Interviewer: The target is dephospho-CoA kinase from Staphylococcaceae: MNSIIGLTGGIASGKSTASAYIEDRGYPVLDADKFSRKATAKGGPSYPGIIEAFGEDILAPDGEIDRQKLGSIIFSDPRRRKVLNGLVHPEIRRMMNEERDRLLKENHVFLDIPLLFENGLDDQCDITLTVYVDESTQKSRLMERNGLSGAEAESRIGSQMPLSEKRDRSDHVLDNSGSRENLYEQIEQFLAKIEK

The starting binder is a 120-residue nanobody: QVQLQESGGGLVQPGGSLRLSCTASESLSSINNVGWYRQISGKERELVARIRIRSGSTDYSDSVKGRFTITRDNTKNTVYLQMNSLKRGDTAVYYCNAFLRFLFLEFDIWGQGTQVTVSS

The two are predicted to dock like this:
Amino acid sequence: MNSIIGLTGGIASGKSTASAYIEDRGYPVLDADKFSRKATAKGGPSYPGIIEAFGEDILAPDGEIDRQKLGSIIFSDPRRRKVLNGLVHPEIRRMMNEERDRLLKENHVFLDIPLLFENGLDDQCDITLTVYVDESTQKSRLMERNGLSGAEAESRIGSQMPLSEKRDRSDHVLDNSGSRENLYEQIEQFLAKIEK
Amino acid sequence: QVQLQESGGGLVQPGGSLRLSCTASESLSSINNVGWYRQISGKERELVARIRIRSGSTDYSDSVKGRFTITRDNTKNTVYLQMNSLKRGDTAVYYCNAFLRFLFLEFDIWGQGTQVTVSS
């Protein structure tokens, strides 16, 4: 029986490095953020409804949604957040579930979900897996790799459940405090377990 | 447009106490986190304390742990920083930040800052 594996981590924990390796090993990885971008991009299923609900004033010159404009509208308005969530979340769920069910016929499927535990989506998974680093490593990586100030990095880290809590709740942990080769070895050990 | 207003700064002697307030012009009830940051002269802003609004969980920098306490009052749209046992090294401009990540969006706002000066 093929398994659904929930893959999560924290901001700058190296989850993308892990997911890329897992894909290279031939396992499908469904990325929640990619589905979100697809749903809300021009031509995506959520785009027309968002424009209708919020108006064309939220568009950038290229016709894509201006995230700062839309963010400022929903920042303190729970009603508008609920509207936006209702336009986006069902489309992401539908697209991911359809692709998951199709792929699950042939192989194990990894669901790459940053907010796996925060949104209670771990209940949909047979196995949970967290890519872990300590918080100081998250901060330094955000500053070095994303060009964020220390304050900006802290704000992003604070937007999610502490990564140590995700680690403690997961069935398995990939420690990404070392080299990429060390991470890959841990992934291989995990894959061997699920293949038996 | 949501705005944050800090208050409660001032001059205090070492060992003294102050309570900072960060009041939002609108509800904070669905913000991910509110943080107090400080900018010591000649340095970058650094996190002092953070509260995750939904869970109530808090984080503190090592330099203030045990001395400072962050709390919230959602009925007043206000987050407080109680600062006890103040040291000269706590002298800084203190800023409030409210951060939201929702779906594909990230957005934050900053207050204008309040000066805290610890000197004899």

Where does it sit?

Designer: Across two mostly helical patches of the target. One includes Leu70, Ile74, Phe75, Arg81 and Leu84 and receives hydrophobic residues from the nanobody's third binding loop, CDR3. The other, Ala151 to Pro162, meets all three CDR loops and the framework. Numbering is sequential along each chain and follows no antibody scheme. Every structure and binding outcome here is computed, and none is measured.

Interviewer: Does R50G/R101P/F107I confer improved recognition of the target?

Designer: No, predicted recognition worsens. In the incumbent, our best design so far, CDR2's Arg50 forms salt bridges with target Glu135 and Glu154. In CDR3, Arg101 rests against target Ser159, and Phe107 against target Gly71, Ser72 and Phe75. The variant has no reliable modelled placement, and the blame cannot be divided among its mutations.

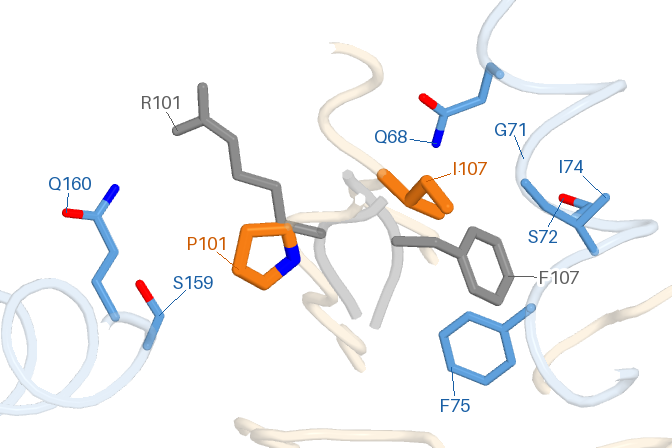
F107I and R101P near target Gly71, Ser72, Phe75 and Ser159, with old side chains gray, new ones orange and target residues blue. The close-ups each come from a single predicted structure, whose polar contacts are dashed; only those that persist from model to model count as bonds in the text.

Interviewer: Claim: R52G/L103P is a better binder than the incumbent. Agree or disagree?

Designer: Disagree; it is predicted to bind worse. CDR2's Arg52 hydrogen-bonds to the target backbone at Gly158 and Gln160, while CDR3's Leu103 touches target Leu84 and Val88. Glycine has no side chain to supply those bonds, and proline may distort the loop, though no dependable pose emerges to show it.

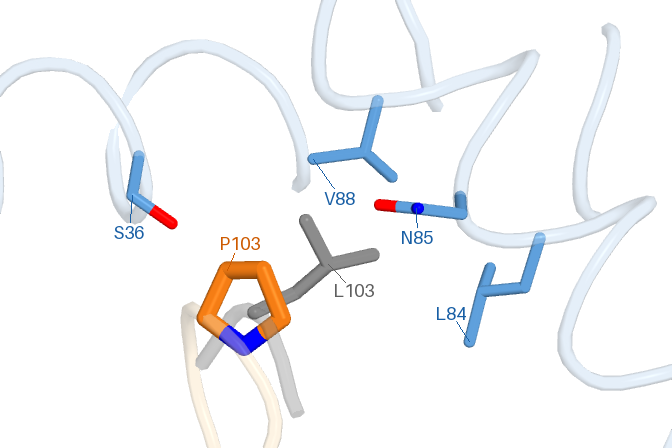
L103P beside target Leu84, Asn85 and Val88.

Interviewer: Quick question: does N33R/F99W make the nanobody bind better?

Designer: No, computed binding is worse. CDR1's Asn33 hydrogen-bonds to the target backbone at Ser155 and Gly158, and CDR3's Phe99 lies against target Ser155, Arg156 and Ser159. Enlarging both may crowd this helix, but the new contacts are uncertain.

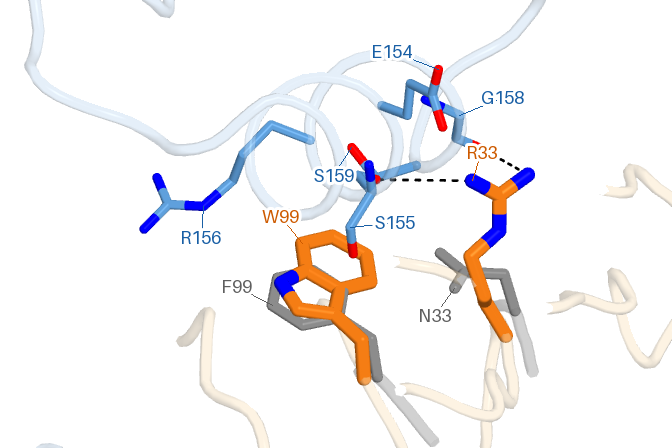
N33R and F99W with target Ser155, Arg156, Gly158 and Ser159.

Interviewer: Does F99Y alone improve recognition?

Designer: No, modelled recognition worsens. Tyrosine adds only a hydroxyl to the ring facing target Ser155, Arg156 and Ser159, yet the nanobody can no longer be placed with confidence. The spot may have little tolerance for extra length or polarity.

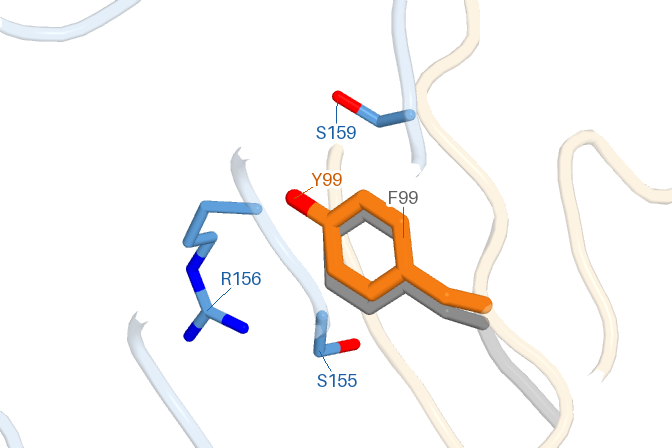
F99Y beside target Ser155, Arg156 and Ser159.

Interviewer: Suppose I claim A98P/L100I/F102S beats the incumbent. Do you agree?

Designer: I disagree; it is expected to bind worse. Binder Ala98 grazes target Phe75, and binder Leu100 contacts target Ile74 and Phe75. Further along CDR3, Phe102 spans target Ile74, Arg81, Leu84 and Asn85. Serine offers far less packing surface and proline restricts the backbone, but without a trustworthy pose either explanation is conjecture.

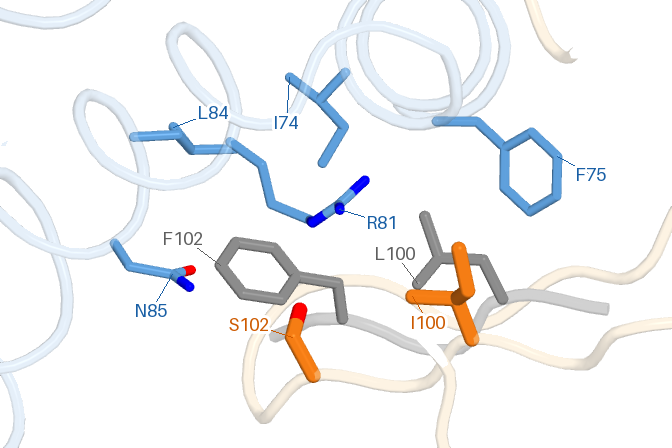
F102S and L100I among target Ile74, Phe75, Arg81, Leu84 and Asn85.

Interviewer: Does F104P make it bind better?

Designer: No, predicted binding goes down. CDR3's Phe104 nestles against target Thr40, Ile65, Arg67 and Leu70, and its backbone hydrogen-bonds to that arginine. Proline removes the aromatic ring and constrains the backbone, which could explain why no convincing complex appears.

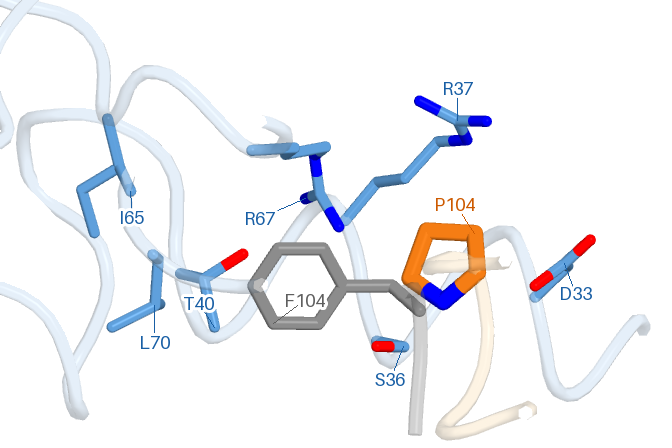
F104P near target Thr40, Ile65, Arg67 and Leu70.

Interviewer: Does L100F confer improved recognition?

Designer: Yes, predicted recognition improves greatly, and this becomes the incumbent. The local contacts don't explain it: the leucine packs against target Ile74 and Phe75, whereas the phenylalanine only brushes target Arg81.

Elsewhere, binder Glu26 gains a salt bridge to target Arg81, and binder Asn32 and Arg101 gain hydrogen bonds to target Ser159, while binder Val2, Ile31 and Tyr37 lose contacts. The larger ring may shift how the loops settle.

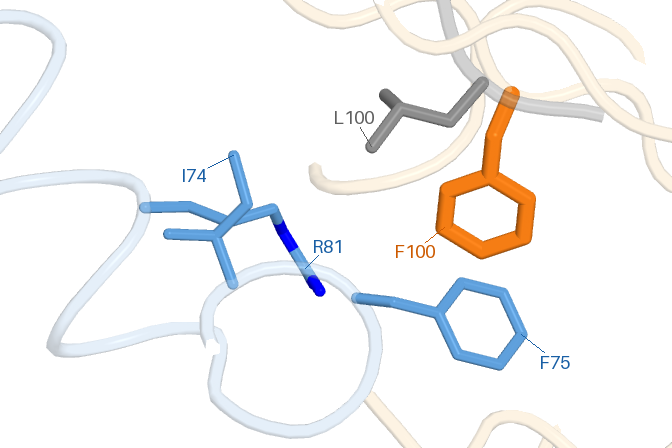
L100F with target Ile74, Phe75 and Arg81.

Interviewer: Claim: adding S30G/L103G gives a better binder. Agree?

Designer: Disagree; it binds far worse in the prediction. CDR1's Ser30 hydrogen-bonds to target Arg81, and CDR3's Leu103 leans on target Leu84. With both side chains gone, the pose is unresolved. Lost packing or a looser loop could be responsible, but neither mutation is isolated.

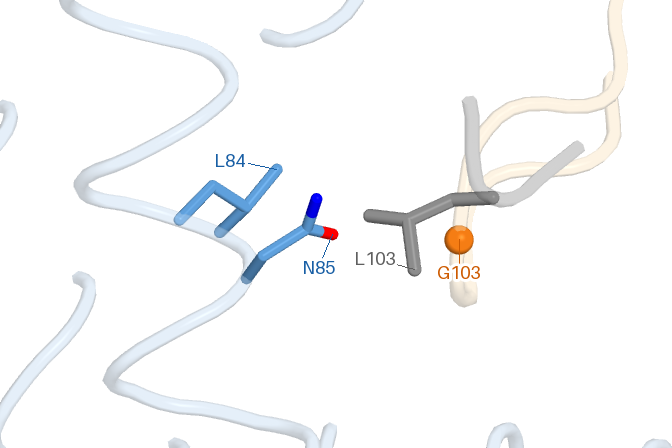
L103G beside target Leu84 and Asn85.

Interviewer: Quickly, does F99D help binding?

Designer: No, computed binding falls sharply, with no reliable placement. A broad ring against target Ser155, Arg156 and Ser159 becomes a short carboxylate. Aspartate might look like a partner for that arginine, but any attraction probably fails to repay the lost packing and the cost of shedding water.

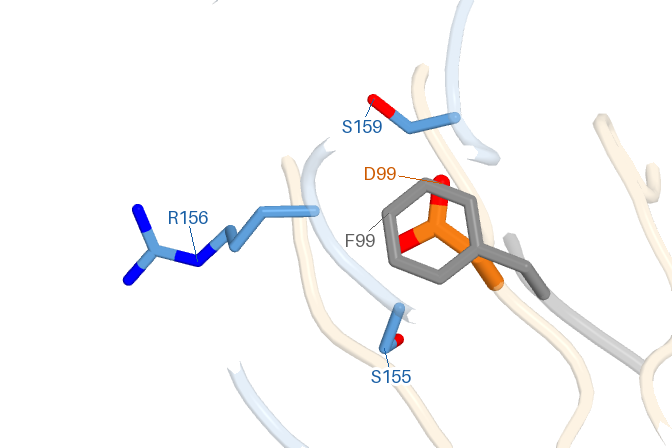
F99D facing target Ser155, Arg156 and Ser159.

Interviewer: Does S30G/R54K/F107K improve recognition?

Designer: Yes, modelled recognition improves, and all three mutations carry forward. Binder Gly30 gives up the hydrogen bond to target Arg81, and CDR2's Lys54 loses the one arginine makes to target Asn119. Binder Lys107 still packs against target Phe75, presumably through its hydrocarbon stem.

The benefit may be indirect: binder Phe102 picks up target Leu84, and binder Glu106 gains a salt bridge to target Arg156, although binder Glu26 loses its bridge. No single mutation can take the credit.

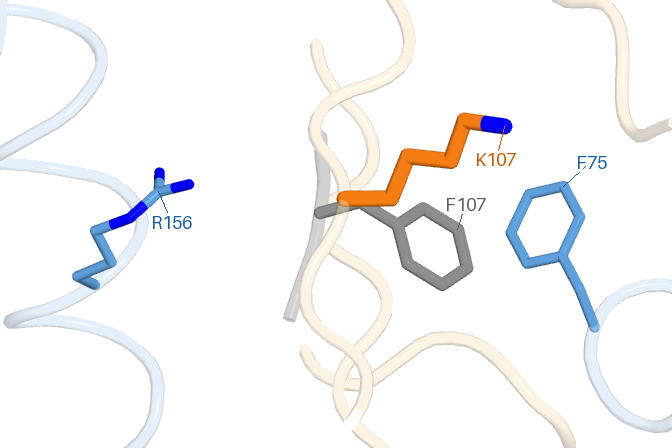
F107K with target Phe75 and Arg156.

Interviewer: Claim: F99S binds better than this new incumbent. Agree or disagree?

Designer: Disagree; it is predicted to bind far worse. Where phenylalanine covers target Ser155, Arg156 and Ser159, serine scarcely reaches the two target serines. New contacts from binder Glu26, Ser29 and Arg45 don't compensate, which suggests that the ring's surface matters even against polar neighbours.

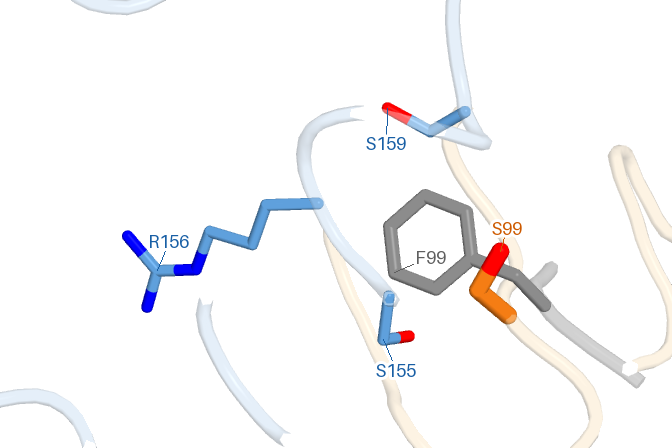
F99S near target Ser155, Arg156 and Ser159.

Interviewer: Does the reversion F100L make it bind better?

Designer: No, expected binding stays about the same, so the incumbent keeps Phe100. By now that ring contacts target Phe75 and Arg81, and leucine retains only the former. Binder Glu26 regains its bridge to target Arg81, while binder Val2 leaves target Phe75. Phenylalanine's earlier advantage seems to depend on the surrounding sequence.

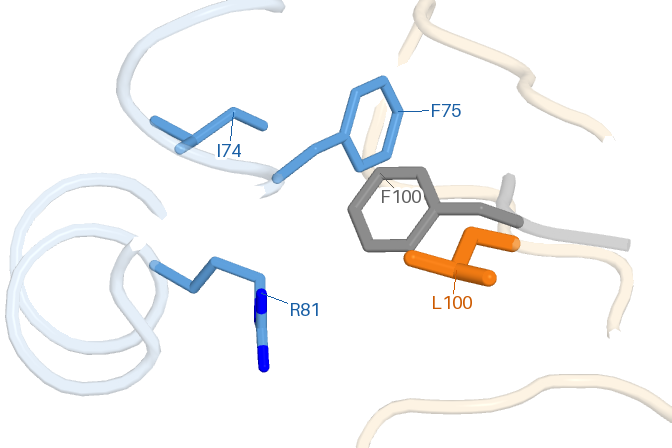
F100L beside target Ile74, Phe75 and Arg81.

Interviewer: Does G30V/F99Y confer improved recognition?

Designer: No, predicted recognition worsens. Binder Val30 packs against target Arg81, which glycine hardly reaches, and binder Tyr99 keeps phenylalanine's partners. But despite some gains elsewhere, binder Tyr37 loses a hydrogen bond to target Ser155, binder Phe102 leaves target Leu84, and binder Glu106 loses its bridge to target Arg156. Since F99Y also fares worse alone, I suspect the hydroxyl.

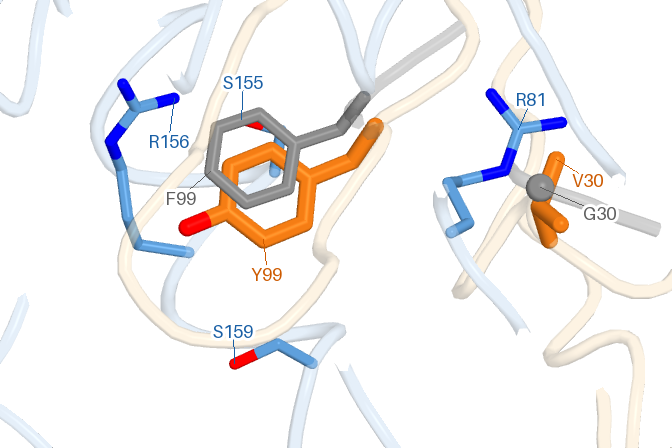
F99Y and G30V with target Arg81, Ser155, Arg156 and Ser159.

Interviewer: Would you agree that R50Y/F102L is a better binder?

Designer: No, it is modelled as far worse. Binder Tyr50 still touches target Gly158, but lacks arginine's salt bridges to target Glu135 and Glu154 and its hydrogen bond to the latter's backbone. Binder Leu102 keeps target Ile74 while losing target Arg81, Leu84 and Asn85. Charge pairing and packing shrink together, so either could drive the drop.

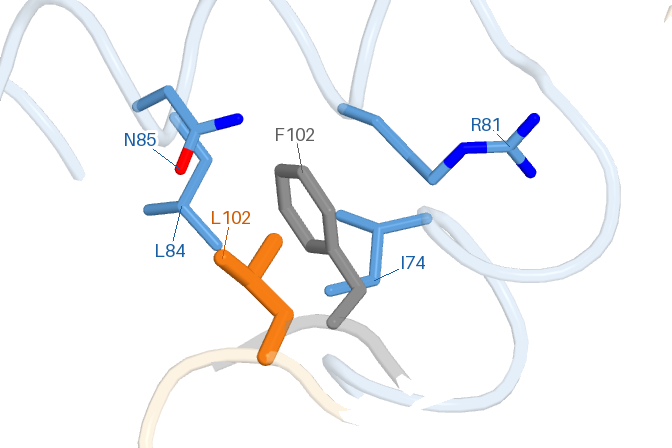
F102L among target Ile74, Arg81, Leu84 and Asn85.

Interviewer: Quick question: does N32Y/F102N/E106Q strengthen binding?

Designer: No, computed binding is much weaker. CDR1's Tyr32 stays against target Ser159 but loses asparagine's hydrogen bond to its backbone. Binder Asn102 keeps target Ile74 and bonds to the backbone of target Gly71, yet abandons the ring's other partners. Neutral Gln106 in the binder only skims target Arg156, where glutamate forms a salt bridge. Each loss plausibly contributes.

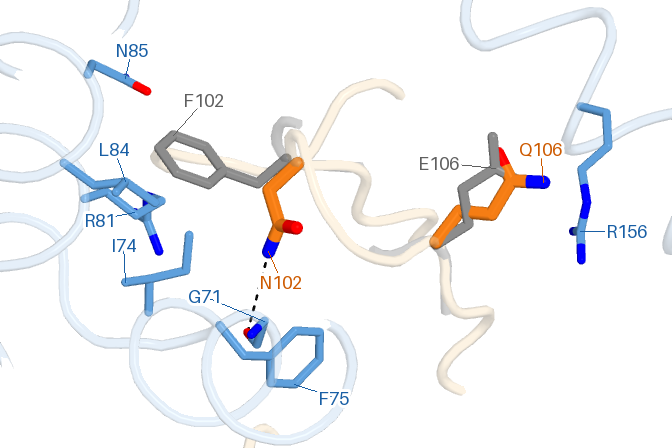
F102N and E106Q with target Gly71, Ile74, Arg81, Leu84 and Arg156.

Interviewer: Does K54R/R101K improve recognition of the target?

Designer: Yes, predicted recognition improves, and both mutations join the incumbent. Each preserves a positive charge. The binder's restored Arg54 brushes target Asn119, where lysine has no steady contact, and its Lys101 grazes target Ser159 much as arginine does. Binder Phe104 gains target Gly71, and binder Val2 loses target Phe75. These small shifts don't clearly explain the gain.

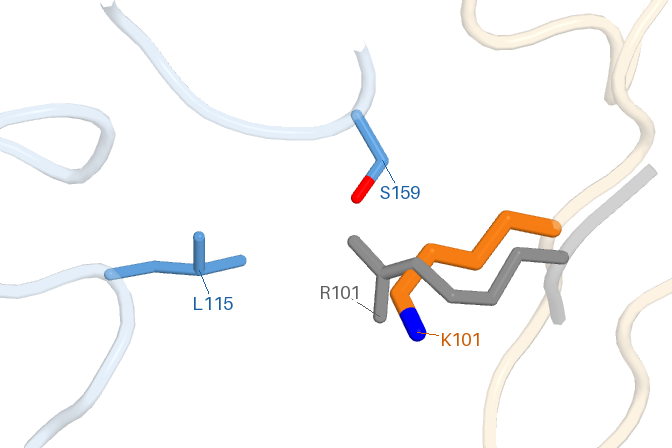
R101K near target Leu115 and Ser159.

Interviewer: Claim: N33Q binds better than the incumbent. Agree or disagree?

Designer: Disagree; it is expected to bind far worse. Binder Asn33 hydrogen-bonds to the target backbone at Ser155 and Gly158. Glutamine rests against those residues and target Ser159 without making either bond, and neighbouring binder Asn32 loses its hydrogen bond too. One extra methylene probably carries the same amide out of position.

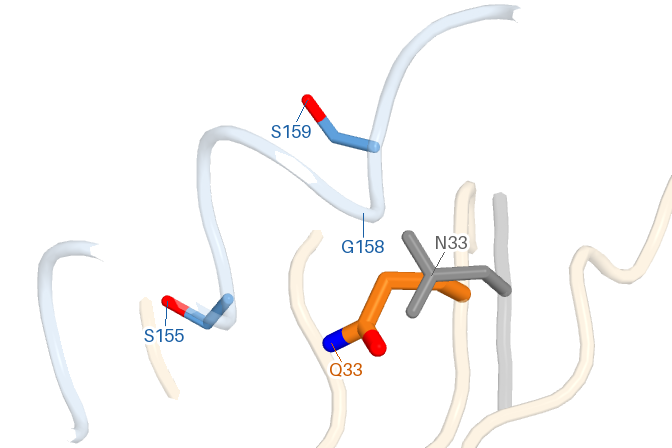
N33Q beside target Ser155, Gly158 and Ser159.

Interviewer: Which design comes out best overall?

Designer: The one carrying S30G/L100F/R101K/F107K, with position 54 back at arginine. It is predicted to bind far better than the start, with a confidently modelled interface.

Its sequence is: QVQLQESGGGLVQPGGSLRLSCTASESLSGINNVGWYRQISGKERELVARIRIRSGSTDYSDSVKGRFTITRDNTKNTVYLQMNSLKRGDTAVYYCNAFFKFLFLEKDIWGQGTQVTVSS

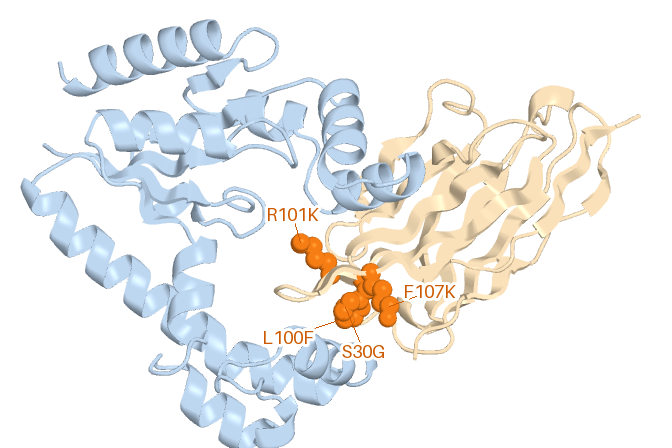
The whole final complex, with the target pale blue, the binder pale orange and side chains that differ from the start as orange spheres.

Interviewer: What does this target want from a binder?

Designer: Along the target's Ala151 to Pro162 stretch, the predictions favor a precise fit. The clearest evidence is for the binder's Phe99, a plain aromatic ring against the helix, and Asn33, a short amide bonding to the target backbone. They also favor keeping binder Arg50 opposite target Glu154, binder Glu106 opposite target Arg156, and binder Asn32 and Arg52 for hydrogen bonds to the backbone, though that evidence comes from combined mutations.

On the target's Arg67 to Asn85 patch, they favor large hydrophobic CDR3 side chains: Phe104 and, with the same caveat, Phe102 and Leu103. Binder position 100 prefers phenylalanine in one background and accepts leucine in another. Glycine at binder position 30 and lysines at 101 and 107 all fit within improved combinations.

The predictions argue against tyrosine, serine or aspartate at binder position 99, a longer side chain at 33, and proline at 104. Variants that shrink 102 or put proline elsewhere in CDR3 also fare poorly. Even a conservative mutation deserves caution where an interaction depends on exact reach.